The starting design is a nanobody that lays all three CDR loops against a mostly helical face of its target, an Hpt domain-containing protein from Oscillospiraceae.

Target sequence: MDEMTRRCLAEAGVDTEDALRRFLGNEALLLKFLARFGQDENFPRLCDAMARGDEKAAFEAAHTLKGVCGNLSLQELSRQVSDLVESLRAGRIDAAAAQLPAVEREYHRAKTALEALS

Starting nanobody: QVQLQESGGGSVQPGGSLTLSCAASGYDEPPWIMGWFRQAPGKENEGVAAIFTYFGLTTYADSVKGRFTISRDNAKDTVYLRMNSLKPEDTAIYYCASAKEIDLSRSAFDYWGQGTQVTVSS

Here is the predicted structure of the unmutated complex.
């Protein structure tokens, strides 16, 4: 993997060693999957559900986003989303709402950095 | 509690076609990979095709590329394997399998069906 690509993955919050392990060192395949993150609809769905108070929809979107982040080794975003998922699981909607700005910041960071690779 | 149920196996002449189905149920969380494996008598189990469910990406064994197509109906939690231009060497028990995460370094998927027989002979 070249230095520019490694830097972009690091800027996105990807744990590159874990990601390469998951994909058996297949860099092309990993990058293809990371490119698909640009098509994620779960963060917009989470924001919409939170805005209208739909706790079930919010949990489903956040839980799916957590899974996406985990499978792509997006470590920083995964940590932020996991905290929000646990708040929603516990029914602490005000806590989840307070966590959303950090999730949004890390989501945008990841999406911007990964779009630079395409 | 997770159940994978294959159907659509049978006997067909060389050059024929079959479509296998795999109905999945009982998941707490949707799987991230669903795929087909096969085992011919006296041979090792081999991966045939896989679909990465959320991402919609597919992979195929070299021996089946251009002949087999994997697809998924998200609404029904069903995965299909469309097999065209079948050859005698495609004769095997075909297994549906699924994985709870994308980790290709693992040696086995988490859940397996019971298998369906495909026989290609004149």
């Amino acid at each position: 993997m070249d230095e520019m690509t490694r830097r972009c993955l690091a800027e996105a919050g990807v744990d590159t060693e874990d990601a390469l392990r998951r994909f058996l060192g297949n860099e092309a395949l990993l990058l293809k999957f990371l490119a698909r993150f640009g098509q994620d609809e779960n963060f917009p769905r989470l924001c919409d559900a939170m805005a209208r108070g739909d706790e079930k929809a919010a949990f489903e979107a956040a839980h799916t986003l957590k899974g996406v982040c985990g499978n792509l080794s997006l470590q920083e975003l995964s940590r932020q989303v996991s905290d929000l998922v646990e708040s929603l699981r516990a029914g602490r909607i005000d806590a989840a709402a307070a966590q959303l700005p950090a999730v949004e910041r890390e989501y945008h960071r990841a999406k911007t950095a990964l779009e630079a690779l395409s | 509690q997770v159940q994978l149920q294959e159907s659509g196996g049978g006997s067909v002449q060389p050059g024929g076609s079959l479509t296998l189905s795999c109905a999945a149920s009982g998941y707490d969380e949707p799987p991230w990979i669903m795929g087909w494996f096969r085992q011919a008598p006296g041979k090792e189990n081999e991966g045939v095709a896989a679909i990465f469910t959320y991402f919609g990406l597919t992979t195929y064994a070299d021996s089946v590329k251009g002949r087999f197509t994997i697809s998924r109906d998200n609404a029904k939690d069903t995965v299909y394997l469309r097999m065209n231009s079948l050859k005698p060497e495609d004769t095997a028990i075909y297994y549906c399998a699924s994985a709870k995460e994308i980790d290709l370094s693992r040696s086995a998927f988490d859940y397996w069906g019971q298998g369906t027989q495909v026989t290609v002979s004149s």

Residues are numbered sequentially along each chain, not by an antibody scheme. In CDR1, W32 rests on the target's G67, V68 and N71. CDR2 covers the area around target F33 and R36, while CDR3 runs along target residues R21 to L24. Nothing here comes from experiment: the structures and binding effects are all computed predictions.

Every replacement is in the nanobody, and each mutant is built from and compared with the working design, the best so far.

What do L57I and S105R do? L57 lies against target K32, F33 and R36, and S105 hydrogen-bonds to target R21. The modelled interface improves, and this mutant becomes the working design. I57 keeps the same neighbours, while R105 lies along R21 and L24, where its long chain may add enough contact to offset the like charge. Binder F52 and T59 also reach target L29, though binder E29 loses its hold on H63.

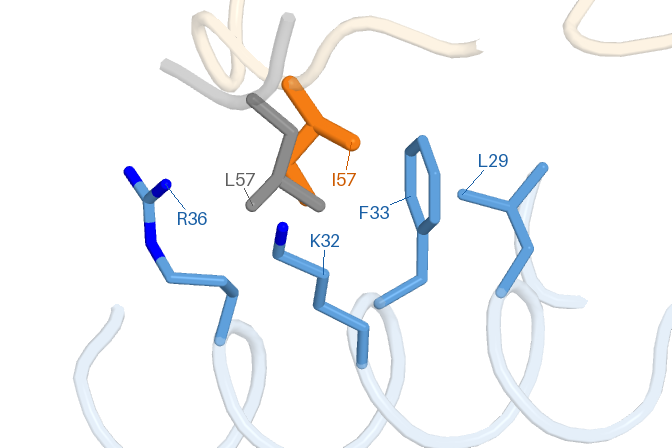
L57I beside target L29, K32, F33 and R36, with the old side chain gray, the new one orange and target residues blue. Each close-up shows one of several predicted models, with close polar atoms joined by dashes; a bond that most other predictions lack is treated as absent in the text.

How does the pair F52R and L104D fare? F52 touches target L29 and F33; L104 touches target F23 and L24 and makes a backbone-to-backbone hydrogen bond with R22. The pair is predicted to weaken binding greatly. The mutant cannot be placed reliably on the target, plausibly because both replacements bring charge to a hydrophobic surface.

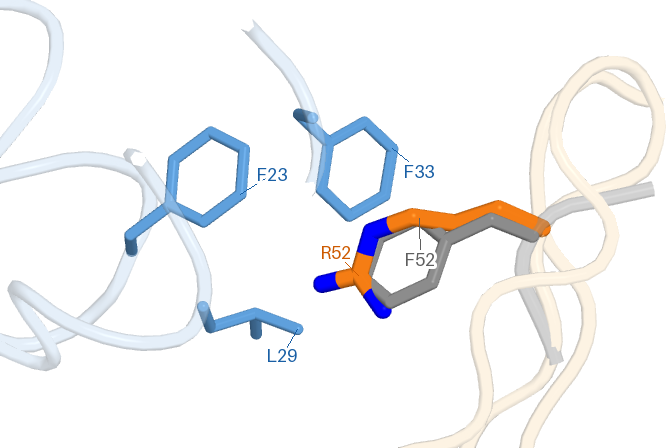
F52R, laid onto the earlier design's pose, with target F23, L29 and F33.

What follows from W32D with Y54H? W32 covers target G67, V68 and N71, while Y54 hydrogen-bonds to D40 and N42 and touches T64 and V68. The modelled interface deteriorates sharply. D32 makes a hydrogen bond to N71, and H54 retains only V68. The smaller side chains probably cannot match the tryptophan's broad cover or the reach of the tyrosine hydroxyl.

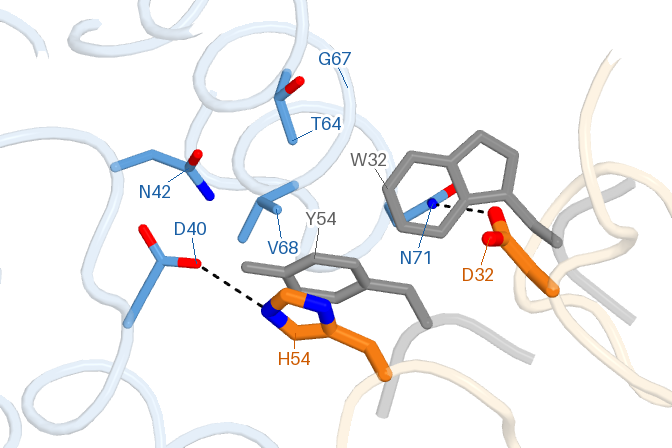
Y54H and W32D with target D40, N42, T64, G67, V68 and N71.

What about W32G and F52L, which remove the rings over target G67, V68 and N71 and against target L29 and F33? This mutant is expected to reduce affinity. G32 has no lasting contact, and L52 touches F23 and F33. Binder Y54 picks up G67 and N71 but loses its hydrogen bonds to D40 and N42, suggesting that the tryptophan helps hold its neighbour in position.

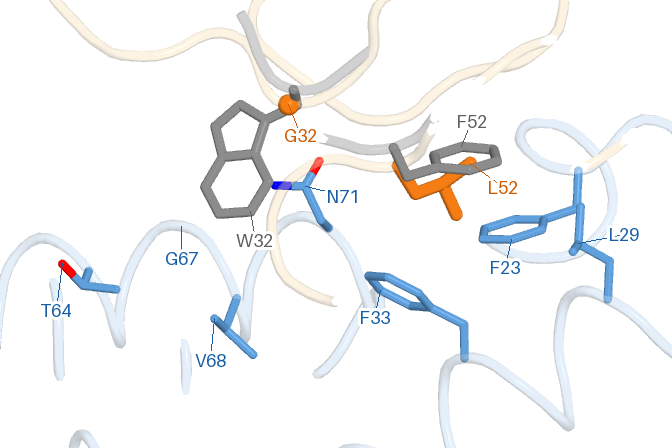
F52L and W32G with target F23, L29, F33, T64, G67, V68 and N71.

How do Y54R and D103R play out? Y54 bonds to target D40 and N42 while touching T64 and V68, and D103 leans on target R22. Binding is predicted to weaken severely, and no dependable bound arrangement emerges. Arginine may be a poor stand-in for the tyrosine ring, and R103 would add positive charge near R22, but the two effects cannot be separated.

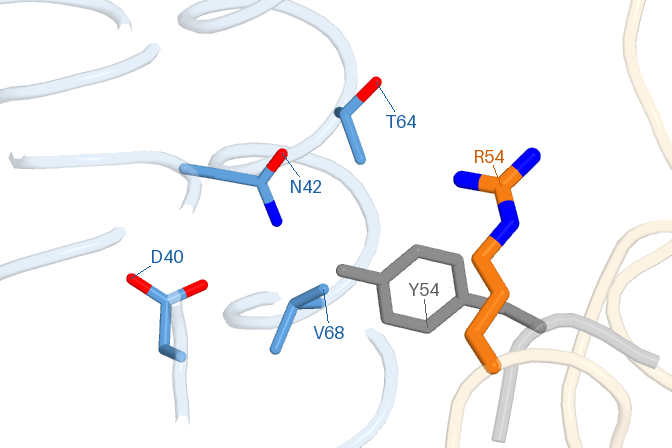
Y54R with target D40, N42, T64 and V68.

What happens with F52L, F55D, I57Y and L104M together? The first three old residues share target F33, with F55 also touching R36 and V68, while L104 sits on target F23 and L24. The modelled interface deteriorates badly, leaving the nanobody's placement uncertain. An aspartate at the largely hydrophobic site of F55 is a reasonable suspect, though any of the four could contribute.

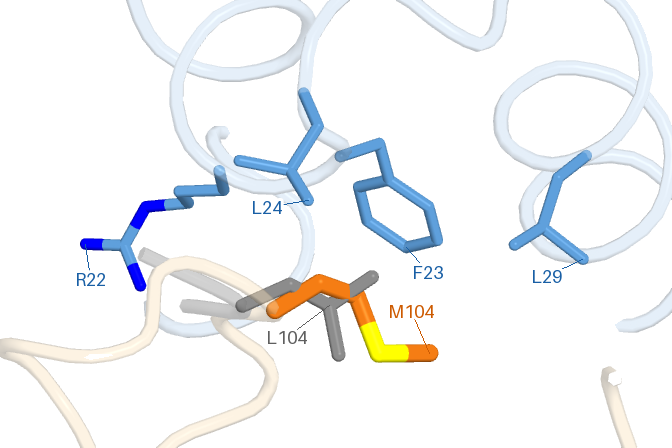
L104M with target R22, F23, L24 and L29.

What comes of F55W and E101R? F55 touches target F33, R36 and V68, with a backbone hydrogen bond to R36, and E101 forms a salt bridge with target R22. The pair is expected to enhance affinity, and both are carried forward. W55 preserves those contacts, perhaps covering more surface with its larger ring. R101 trades the salt bridge for a like charge near R22, so the contacts do not readily explain the gain.

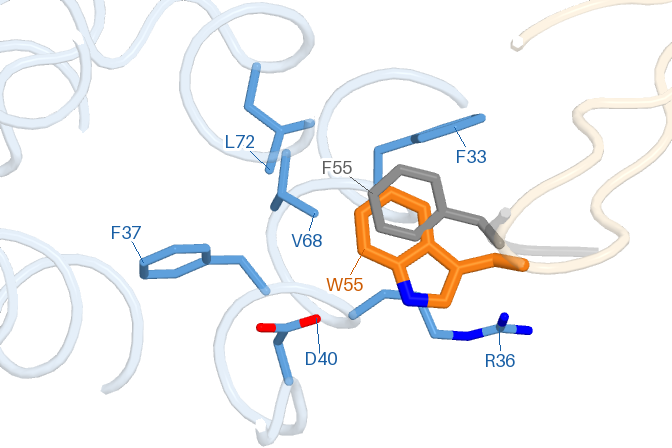
F55W with target F33, R36, F37, D40, V68 and L72.

Where do M34V, I57L, A99G and A108G lead? Of the old residues, only I57 steadily touches the target, at K32, F33 and R36. The modelled interface improves, and all four enter the working design. The restored L57 has the same partners, and the other three still make no steady contact. Binder R101 now forms a salt bridge with target D18 and lies against R22, while W55 gains L72 and loses its backbone bond to R36. The loops may be settling differently, but no single replacement can be credited.

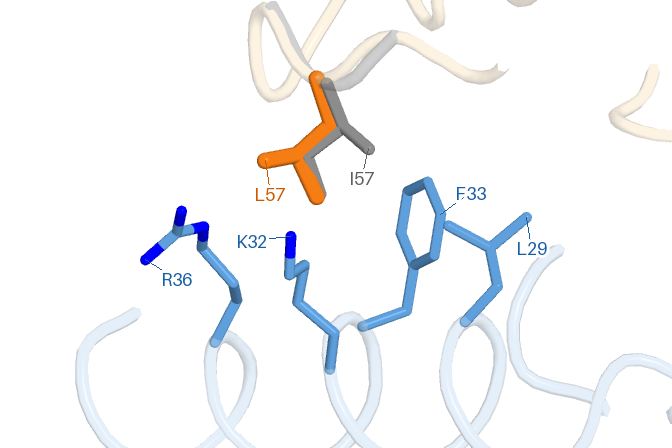
I57L with target L29, K32, F33 and R36.

What is the effect of E29A and L104F? Binder E29 only grazes target H63, whereas L104 sits on F23 and L24 and bonds to the R22 backbone. This mutant is predicted to weaken binding substantially. A29 makes no steady contact. F104 keeps the leucine's contacts and adds target L29, while binder L57 loses K32. The bulkier ring may disturb the fit, although the contacts alone hardly explain so large a loss.

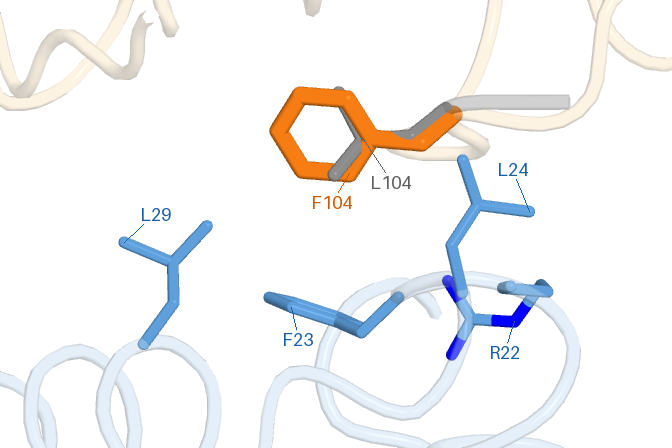
L104F with target R22, F23, L24 and L29.

How does the design respond to R101K and L104G? R101 pairs with target D18 and rests on R22; L104 covers F23 and L24. Expected affinity falls steeply. K101 merely brushes R22 and N71, and binder R105 loses its packing against R21. G104 retains the backbone bond to R22 but has no side chain for F23 and L24, so that bond alone seems insufficient to anchor the loop.

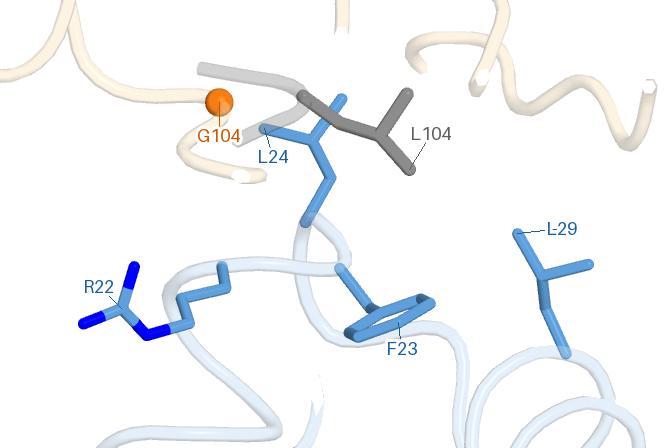
L104G with target R22, F23, L24 and L29.

What do D103G and R105Y bring, given that D103 leans on target R22 and R105 on R21 and L24? The modelled interface deteriorates markedly. G103 scarcely reaches R22, and Y105 hydrogen-bonds to R21 without the arginine's packing. One polar bond probably does not repay the lost contact, and glycine may also loosen the loop.

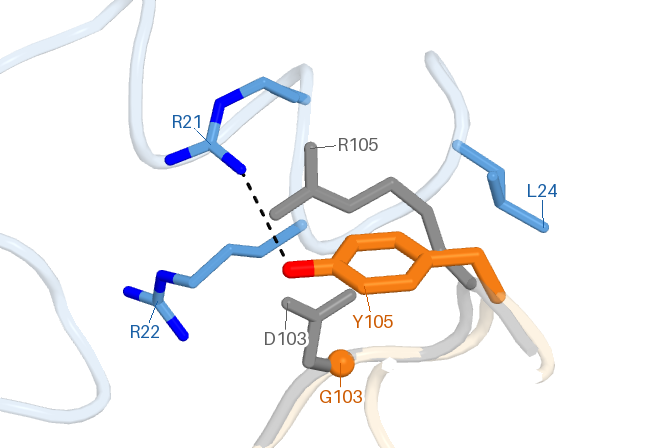
R105Y and D103G with target R21, R22 and L24.

What results from E29Q, Y54H, W55M and R101D? On the target, the old residues respectively graze H63, bond to D40 and N42, cover F33, R36, V68 and L72, and pair with D18. Binding is predicted to weaken greatly. Q29 has no steady partner, H54 and M55 move to the stretch around target R22, and D101 pairs with K32. Such different partners suggest that the nanobody has reoriented, perhaps for want of its two aromatic anchors.

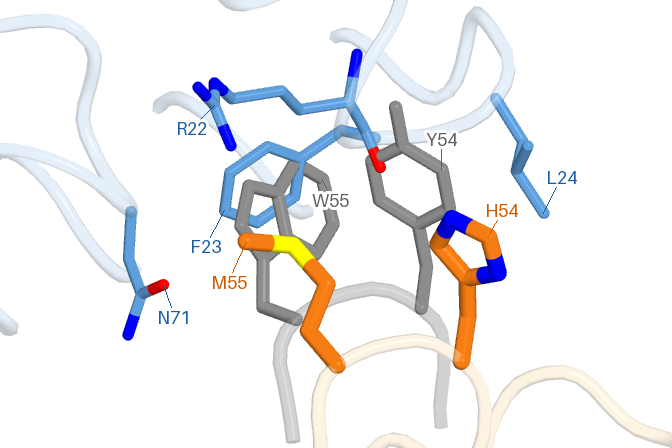
W55M and Y54H with target R22, F23, L24 and N71, the old binder laid onto the new pose.

How do D28T, G99A, R101E and G108A fare? Only R101 has steady target partners, D18 and R22. The set is expected to reduce affinity. E101 forms a salt bridge with R22 in place of the one to D18, and the other three stay out of contact. Binder W55 gains F37, D40 and a backbone bond to R36, so the contacts offer no clear reason for the decline.

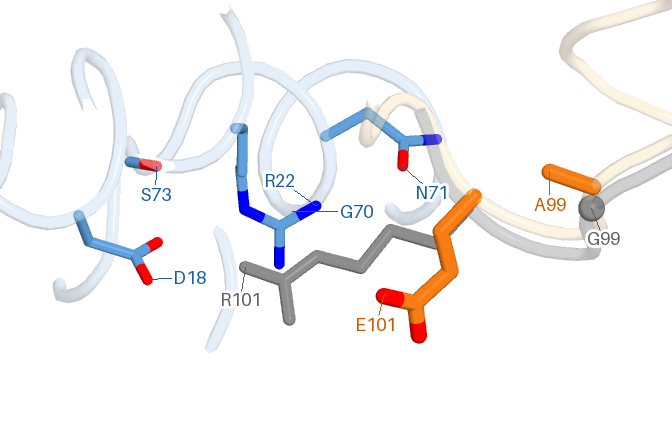
R101E and G99A with target D18, R22, G70, N71 and S73.

What if only G99A and R101E are made, replacing a glycine with no steady contact and the arginine paired with target D18? The modelled interface deteriorates, so this pair is enough to cause a loss. A99 remains out of contact, and E101 just skims N71. Glutamate may be unwelcome near D18, or alanine may restrict the loop's shape.

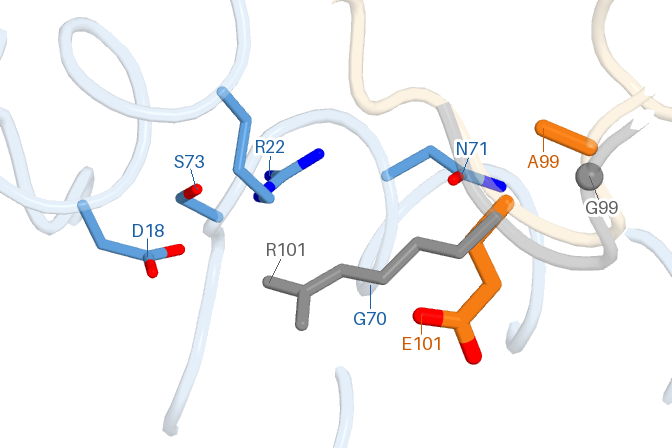
R101E and G99A with target D18, R22, G70, N71 and S73.

What happens with I102E and L104D? I102 touches target F23, F33 and N71, with backbone hydrogen bonds to R22 and N71, and L104 covers F23 and L24. A large drop in affinity is expected. The nanobody shifts: E102 pairs with target R89, D104 loses steady contact, and binder W32, F52 and W55 each lose a partner. Burying two carboxylates at this hydrophobic patch is probably too costly.

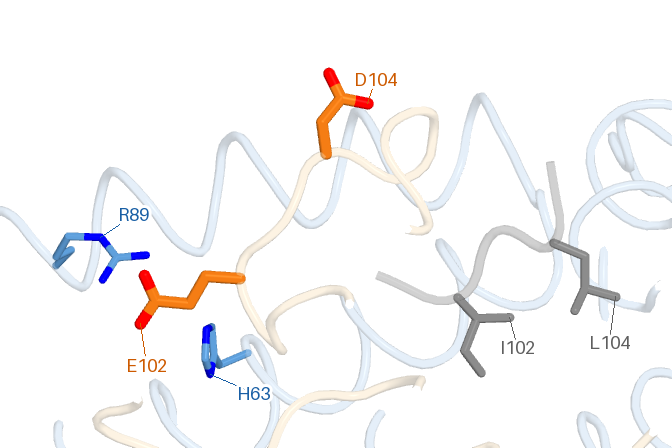
I102E and L104D with target H63 and R89, the old binder laid onto the new pose.

What do T59L and R101T do? T59 touches target L29, and R101 engages target D18 and R22. Predicted binding is essentially unchanged, and the working design stays as it is. L59 still meets L29, while T101 only brushes N71. The D18 salt bridge thus appears dispensable, unless the leucine compensates for it.

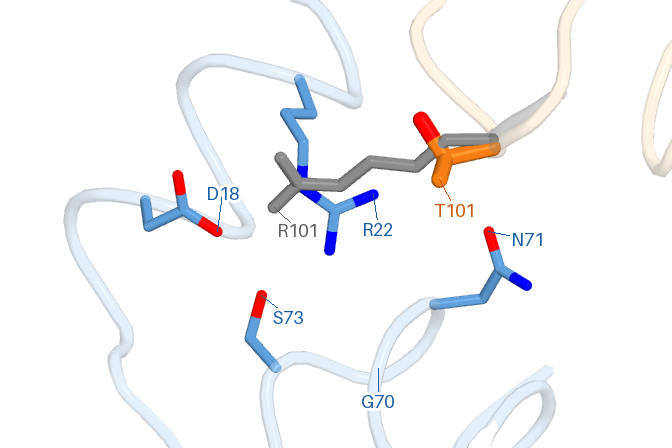
R101T with target D18, R22, G70, N71 and S73.

The best design overall carries M34V, F55W, A99G, E101R, S105R and A108G, with position 57 back at leucine. Its interface is modelled with confidence, and it is predicted to bind far more strongly than the starting design.

Final nanobody: QVQLQESGGGSVQPGGSLTLSCAASGYDEPPWIVGWFRQAPGKENEGVAAIFTYWGLTTYADSVKGRFTISRDNAKDTVYLRMNSLKPEDTAIYYCASGKRIDLRRSGFDYWGQGTQVTVSS

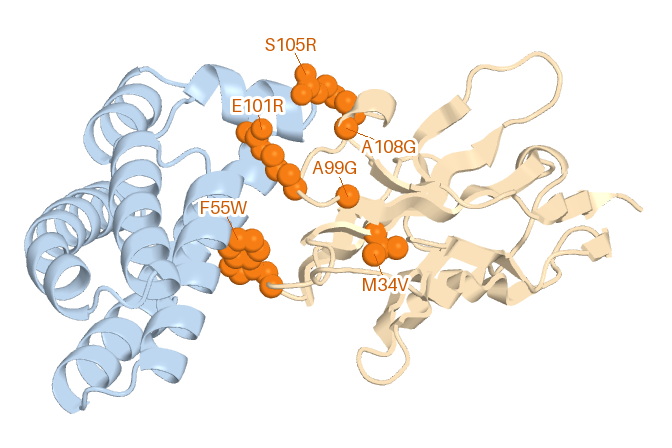
The whole final complex, with the target pale blue, the binder pale orange and side chains that differ from the start as orange spheres.

The predictions favor a binder that covers this target's hydrophobic patches, though replacements were always combined, so each preference is an inference. Binder W32 supplies a broad ring over target G67, V68 and N71, and Y54 combines a ring with hydrogen bonds to target D40 and N42. Around target F33, the models favor aromatic side chains at 52 and 55 and leucine or isoleucine at 57. In CDR3, I102 and L104 pair aliphatic contact at target F23 with backbone bonds to R22, while D103 and the long R105 rest on R22 and R21.

Position 101 looks more tolerant, with arginine or threonine appearing in the best-performing designs, alongside glycines at 99 and 108. The predictions argue against putting charge at 52, 55, 102 or 104, shrinking the rings at 32 and 54, or exchanging L104 for something much smaller or bulkier. They give little support to choosing a residue merely because its charge complements the target's.